Designing a minibinder against a Calocera cornea CENP-V/GFA protein

The target is a CENP-V/GFA domain-containing protein from Calocera cornea HHB12733, possibly just one domain of it.

Target sequence: MSANIPTEAPKPFEPLHGECTCGNIKYEVVAPPVGKPCLCHCNNCKRQTGSMFTSNVIVLRETLNITGKYKVWSRGDDGKGWSSLFCPECGTPICSFRDDRPDKAVVRIGTLDSRDLVRLEKPVLEMFCARKIGWPADVEGAAQFEEWPTRDDLSQVDGSASIT

Starting binder, 81 residues: QSPEEARKAAELFRKVVKDPEEAAKRTLLSVEIMKELLRLAEEDPEKFAKALQKYFPKLKPEAIQKYIKYLGLSPEEVYFQ

Modelled complex:
Amino acid sequence: MSANIPTEAPKPFEPLHGECTCGNIKYEVVAPPVGKPCLCHCNNCKRQTGSMFTSNVIVLRETLNITGKYKVWSRGDDGKGWSSLFCPECGTPICSFRDDRPDKAVVRIGTLDSRDLVRLEKPVLEMFCARKIGWPADVEGAAQFEEWPTRDDLSQVDGSASIT
Amino acid sequence: QSPEEARKAAELFRKVVKDPEEAAKRTLLSVEIMKELLRLAEEDPEKFAKALQKYFPKLKPEAIQKYIKYLGLSPEEVYFQ
Repeated sequence: MSANIPTEAPKPFEPLHGECTCGNIKYEVVAPPVGKPCLCHCNNCKRQTGSMFTSNVIVLRETLNITGKYKVWSRGDDGKGWSSLFCPECGTPICSFRDDRPDKAVVRIGTLDSRDLVRLEKPVLEMFCARKIGWPADVEGAAQFEEWPTRDDLSQVDGSASIT
Repeated sequence: QSPEEARKAAELFRKVVKDPEEAAKRTLLSVEIMKELLRLAEEDPEKFAKALQKYFPKLKPEAIQKYIKYLGLSPEEVYFQ
């Protein structure tokens, strides 16, 4: 550690910024995401984004500031209470959330500004791999789950700081 | 904020952050910042609280303990909760 001659004074956390395609919706995340990046291969994620999977991070809702005239669409009971926040002008999906999980939001990291997207780690989880199509390569080193992590899965992946 | 809240936040941070190098990777902050926060959490909870405000100026005080709690969870646990 070369603390005696630092090249730069420590800086405050620089928020992550993102926006929809047309720029009408802008957001910032004012503290680091509480969850690491993950891919989701479920059918709903593919339908809502028109992609082979979604790339996401979990943030605390209190750290996510969204501006602009967004819309929210709710899946109802068959969607387990998930809502999607998007730009009604250009269709860009920004984040998803559930009312019964009021602390969290799942941000689509592809909507981050490129300078902020590169600050994130590569995905560490792949969810709903039962629905993963074959040609996208697995993310090397990511834990894979058929659907959601279970209690047994959690016991198997815990301890990464002490094992790795 | 209050000395009691600062002490609680400092205690929780020390419980959650075991390795400043790993915490720096998870928080997008430098290792130097994490080591300073960990030292202050042990030595001077009020200075710890002020340092949090310096490094996270837009993080509201009422969200601090909740944020620290989530830092202690594995990636899977964040999704499971």

The site runs from the target's proline-rich loops, around P10 to F13 and V30 to K36, across I58 and L60, to K104, L125 and W148. The binder meets it mainly with its later helices and their connecting loops. Every structure here is predicted, and every verdict on binding is computed from those structures, not measured. Each round mutates the best design so far, the incumbent, and is compared with it.

Round 1. P75Y replaces a proline in the binder's sixth helix that rests against target K36, V124 and L125. The modelled interaction gets stronger, and Y75 is carried forward. The tyrosine keeps only the V124 contact, while binder L28 reaches target P32 and binder F56 reaches A31. The benefit may come from how the whole binder settles.

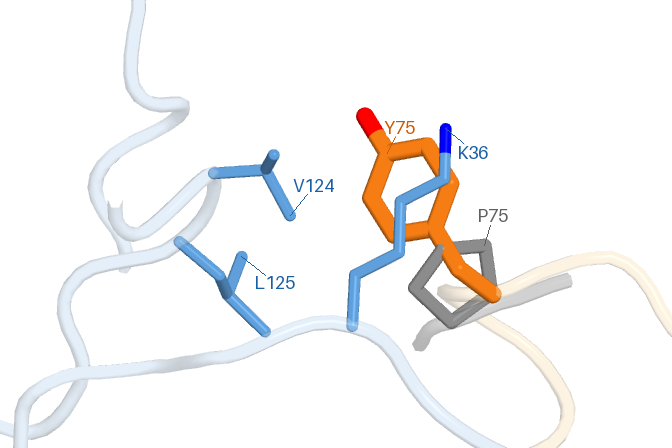
P75Y beside target K36, V124 and L125, with the old side chain gray, the new one orange and target residues blue. These views use one predicted model apiece and draw its polar contacts as dashes; the description keeps to bonds found in a majority of the models.

Round 2. L59H changes a binder loop leucine that only grazes target V30, A31 and T63. The mutation is predicted to impair binding severely and is dropped. No reliable pose emerges. Such light contacts do not explain this; the leucine may support the binder's own fold.

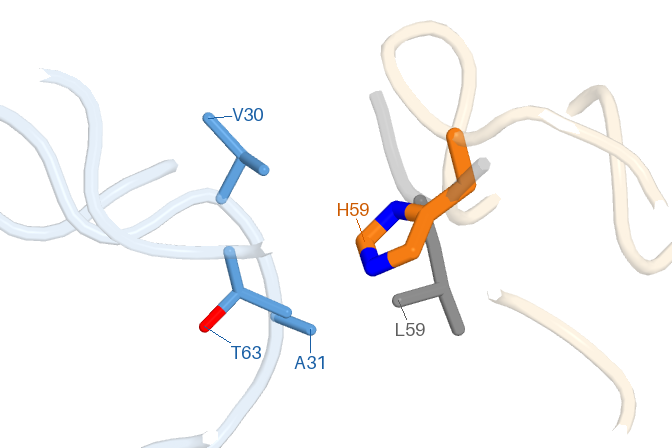
L59H with target V30, A31 and T63.

Round 3. Y75A removes the binder ring lying against target V124. The modelled interaction gets much weaker, so the tyrosine stays. The complex has no dependable arrangement. Since proline and tyrosine both support a pose, a lone methyl group probably offers too little nonpolar surface here.

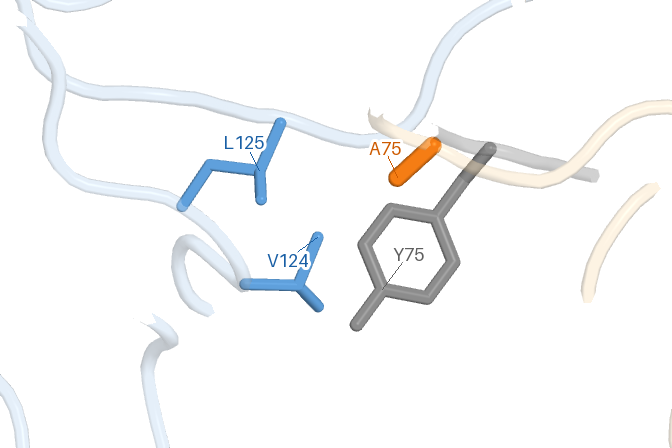
Y75A with target V124 and L125.

Round 4. R26M and Y67L come together. In the binder's second helix, R26 hydrogen-bonds to the backbone of target V34. In its fifth, Y67 covers target A31, V34 and L60 and hydrogen-bonds to the P32 backbone. The pair is predicted to weaken binding greatly, and neither is kept. The binder cannot be placed with confidence. Neither new side chain can make those hydrogen bonds, but the blame cannot be divided.

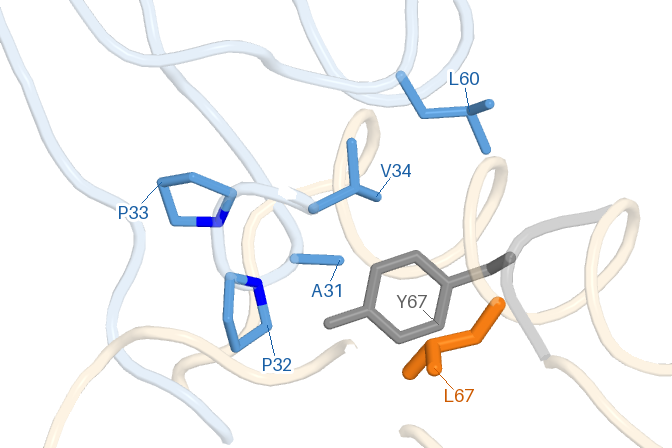
Y67L, with the variant laid onto the earlier pose, near target A31, P32, P33, V34 and L60.

Round 5. K66E reverses a charge in the binder's fifth helix, where the lysine touches target L60 and forms salt bridges with E62 and D103. Predicted binding is essentially unchanged, and the incumbent stands. The glutamate still touches L60 but sits near the like-charged D103. The salt bridges seem dispensable, or new contacts around target P33, V34 and K36 may offset their loss.

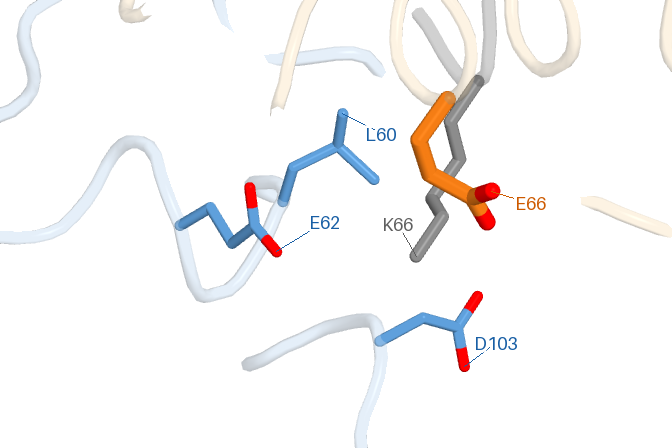
K66E with target L60, E62 and D103.

Round 6. K66V and Y75R replace the binder lysine paired with target E62 and D103 and the tyrosine on target V124. Together they are predicted to impair binding sharply, and both are discarded. No credible pose remains. The earlier single mutations make position 75 the likelier cause, perhaps because a flexible, charged chain replaces a ring poorly, but neither mutation is tested alone.

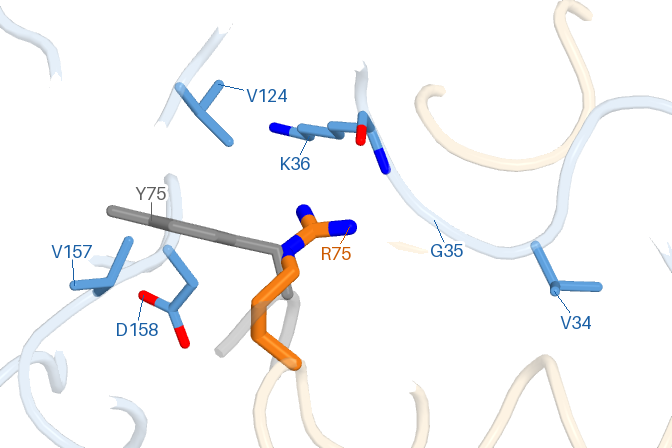
Y75R with target V34, G35, K36, V124, V157 and D158.

Round 7. E22S shortens a glutamate in the binder's second helix that forms a salt bridge with target K36. The modelled interaction holds about level, so E22 remains. Serine finds no lasting partner, and the pose shifts, letting the backbone at binder A24 and R26 hydrogen-bond with target K36. This edge of the interface apparently has comparable alternative arrangements.

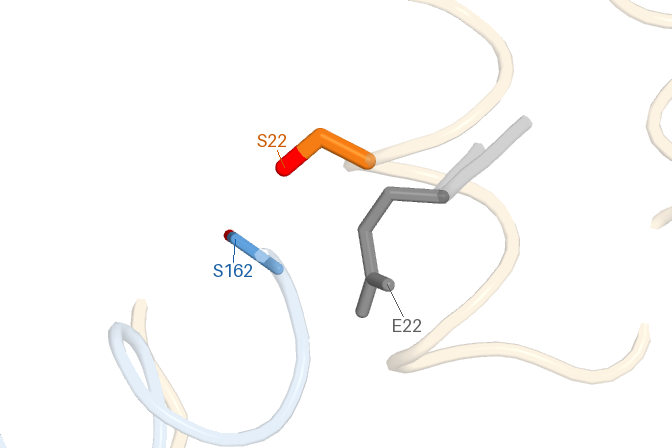
E22S, with the old binder laid onto the new pose, near target S162.

Round 8. L59D puts a negative charge at the binder loop position that brushes target V30, A31 and T63. Predicted binding weakens drastically, and leucine is retained. Again the pose is uncertain. Two different polar replacements now suggest that the binder needs a hydrophobic residue here, possibly to hold its loop in shape.

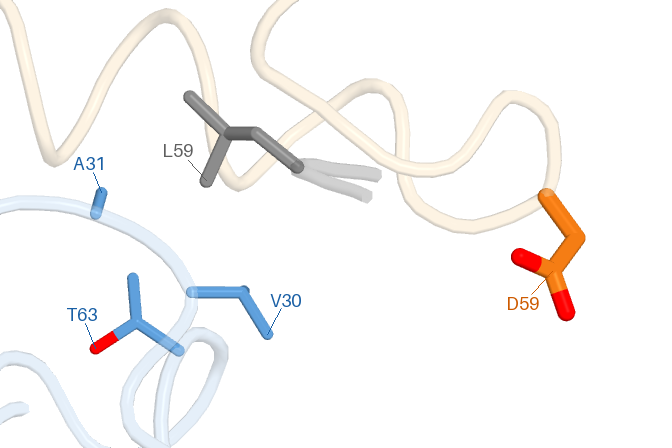
L59D, with the variant laid onto the earlier pose, near target V30, A31 and T63.

Round 9. L28I moves the branch point of a binder loop side chain that lies on target F13 and P32. It makes little difference to the modelled interaction and is not adopted. The pose shifts, with isoleucine touching target P32 and P33 and binder Y75 leaving V124. The rearrangement seems to exchange contacts of similar value.

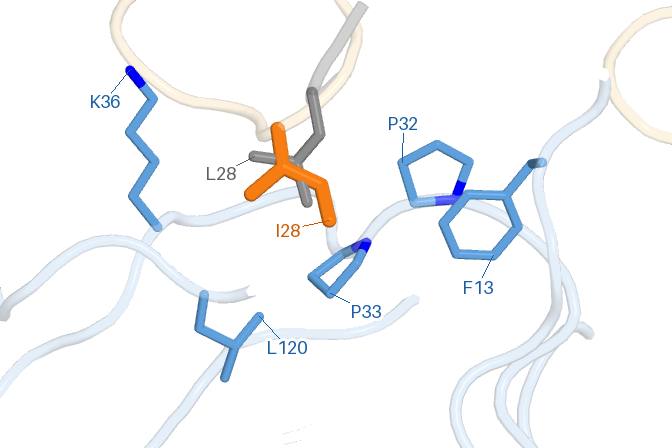
L28I, with the old binder laid onto the new pose, near target F13, P32, P33, K36 and L120.

Round 10. Q81D changes the binder's last residue, which makes a backbone hydrogen bond with target K104. The mutation is predicted to weaken binding, so glutamine stays. Aspartate only skims target R101, K104 and R151, and the hydrogen bond is gone. Nearby positive charges apparently cannot make up for it without close pairing.

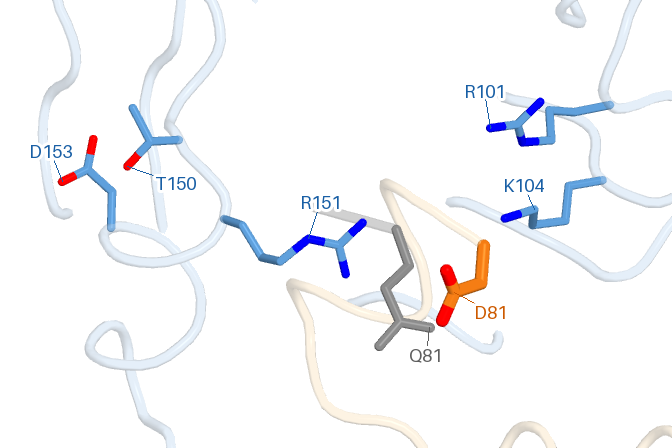
Q81D with target R101, K104, T150, R151 and D153.

Round 11. Y79F removes a hydroxyl in the binder's sixth helix, from a ring set against target I58, L125, M127 and W148. This is predicted to improve binding, and F79 joins the incumbent. The phenylalanine keeps M127 and W148, trades I58 and L125 for P149 and L154, and makes a backbone hydrogen bond with K104. This largely nonpolar pocket probably prefers a ring with no hydroxyl to bury.

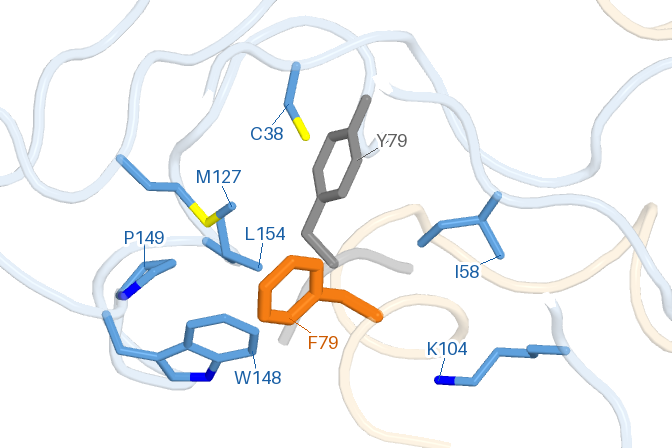
Y79F with target C38, I58, K104, M127, W148, P149 and L154.

Round 12. L28A trims the binder loop leucine, now resting on target F13. The modelled interaction gets stronger, and the alanine is kept. It makes only faint contact with target I163, but binder Y75 gains V157 and G159, while binder Y67 loses V34 and its hydrogen bond to P32. As isoleucine brought no gain, reduced bulk may be what lets the binder seat better.

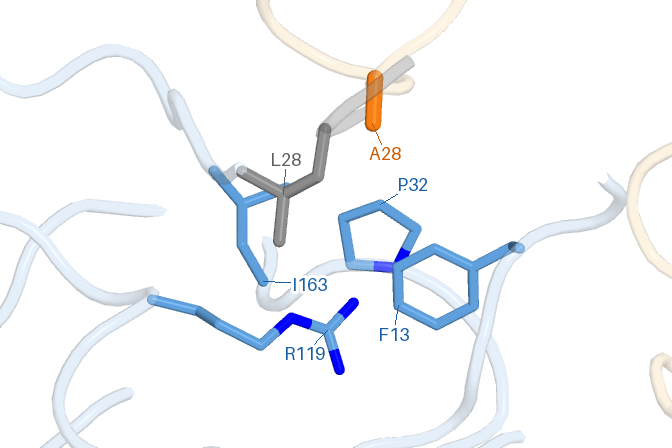
L28A with target F13, P32, R119 and I163.

Round 13. Y55L alters a tyrosine in the binder's fourth helix that lies against target P10 and shares a backbone hydrogen bond with F13. Predicted binding hardly moves, and the incumbent is unchanged. Leucine preserves both interactions, suggesting that nonpolar bulk and backbone placement suffice without an aromatic ring.

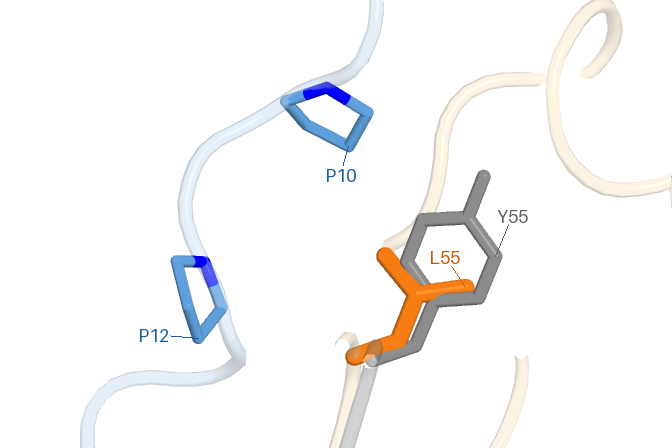
Y55L with target P10 and P12.

Round 14. K54F and V78I are made together. Binder K54, in the fourth helix, just reaches target P12; binder V78, in the sixth, contacts target V34 and I58 and makes a backbone hydrogen bond with K104. The combination is predicted to strengthen binding, and both go forward. F54 lies against target P10 and P12, while I78 keeps the valine's partners. Aromatic rings pack well on prolines, and isoleucine may fill its space better, but neither can be credited separately.

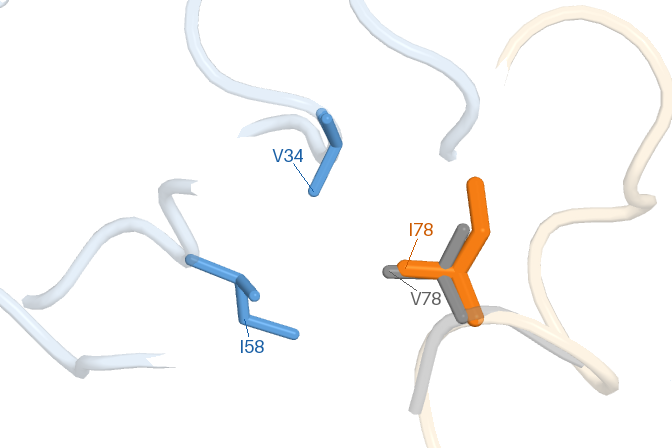
V78I with target V34 and I58.

Round 15. Y67E substitutes an acid for the binder ring covering target A31 and L60. The modelled interaction becomes far weaker, and tyrosine is retained. No trustworthy pose is found. A charge probably suits this nonpolar patch badly, and the loss with Y67L, though confounded by R26M, hints that the ring itself matters.

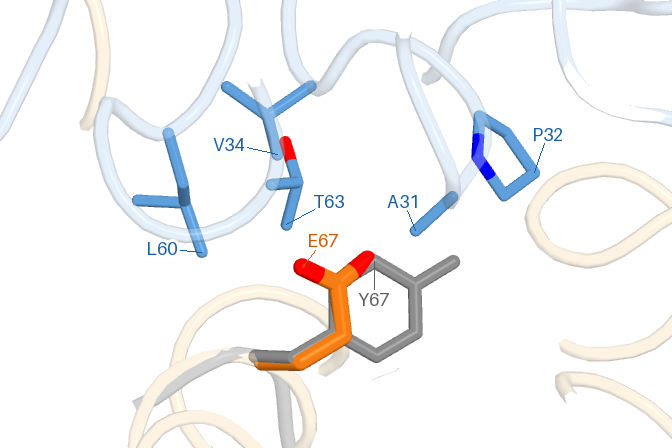
Y67E with target A31, P32, V34, L60 and T63.

The best design comes from round 14 and carries L28A, K54F, P75Y, V78I and Y79F. It is predicted to bind far more strongly than the starting binder, with a confidently modelled interface.

Final sequence: QSPEEARKAAELFRKVVKDPEEAAKRTALSVEIMKELLRLAEEDPEKFAKALQFYFPKLKPEAIQKYIKYLGLSYEEIFFQ

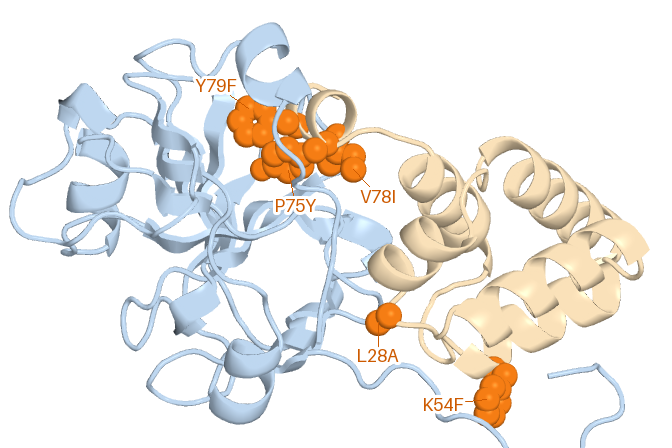
The final complex, with the target pale blue, the binder pale orange and side chains that differ from the start as orange spheres.

The predictions favor nonpolar coverage along this site. In the binder's last helix, they favor tyrosine at 75, finally lying against target G35, L125, V157 and G159, and phenylalanine at 79, against M127, W148, P149 and L154. A branched hydrophobic residue at 78 covers target V34 and I58, and the backbone at 78, 79 and 81 hydrogen-bonds with K104. Binder Y67 is best kept over target A31 and L60, as is binder L59 despite its sparse contacts. The target's P10 to F13 loop accepts tyrosine or leucine at binder 55 and phenylalanine at 54, though the latter is tested only alongside V78I. A small side chain is preferred at binder 28.

The salt bridges from binder 22 and 66 look negotiable. The predictions argue against polar residues at binder 59, an acid at 67 or 81, and alanine or, less certainly, arginine at 75.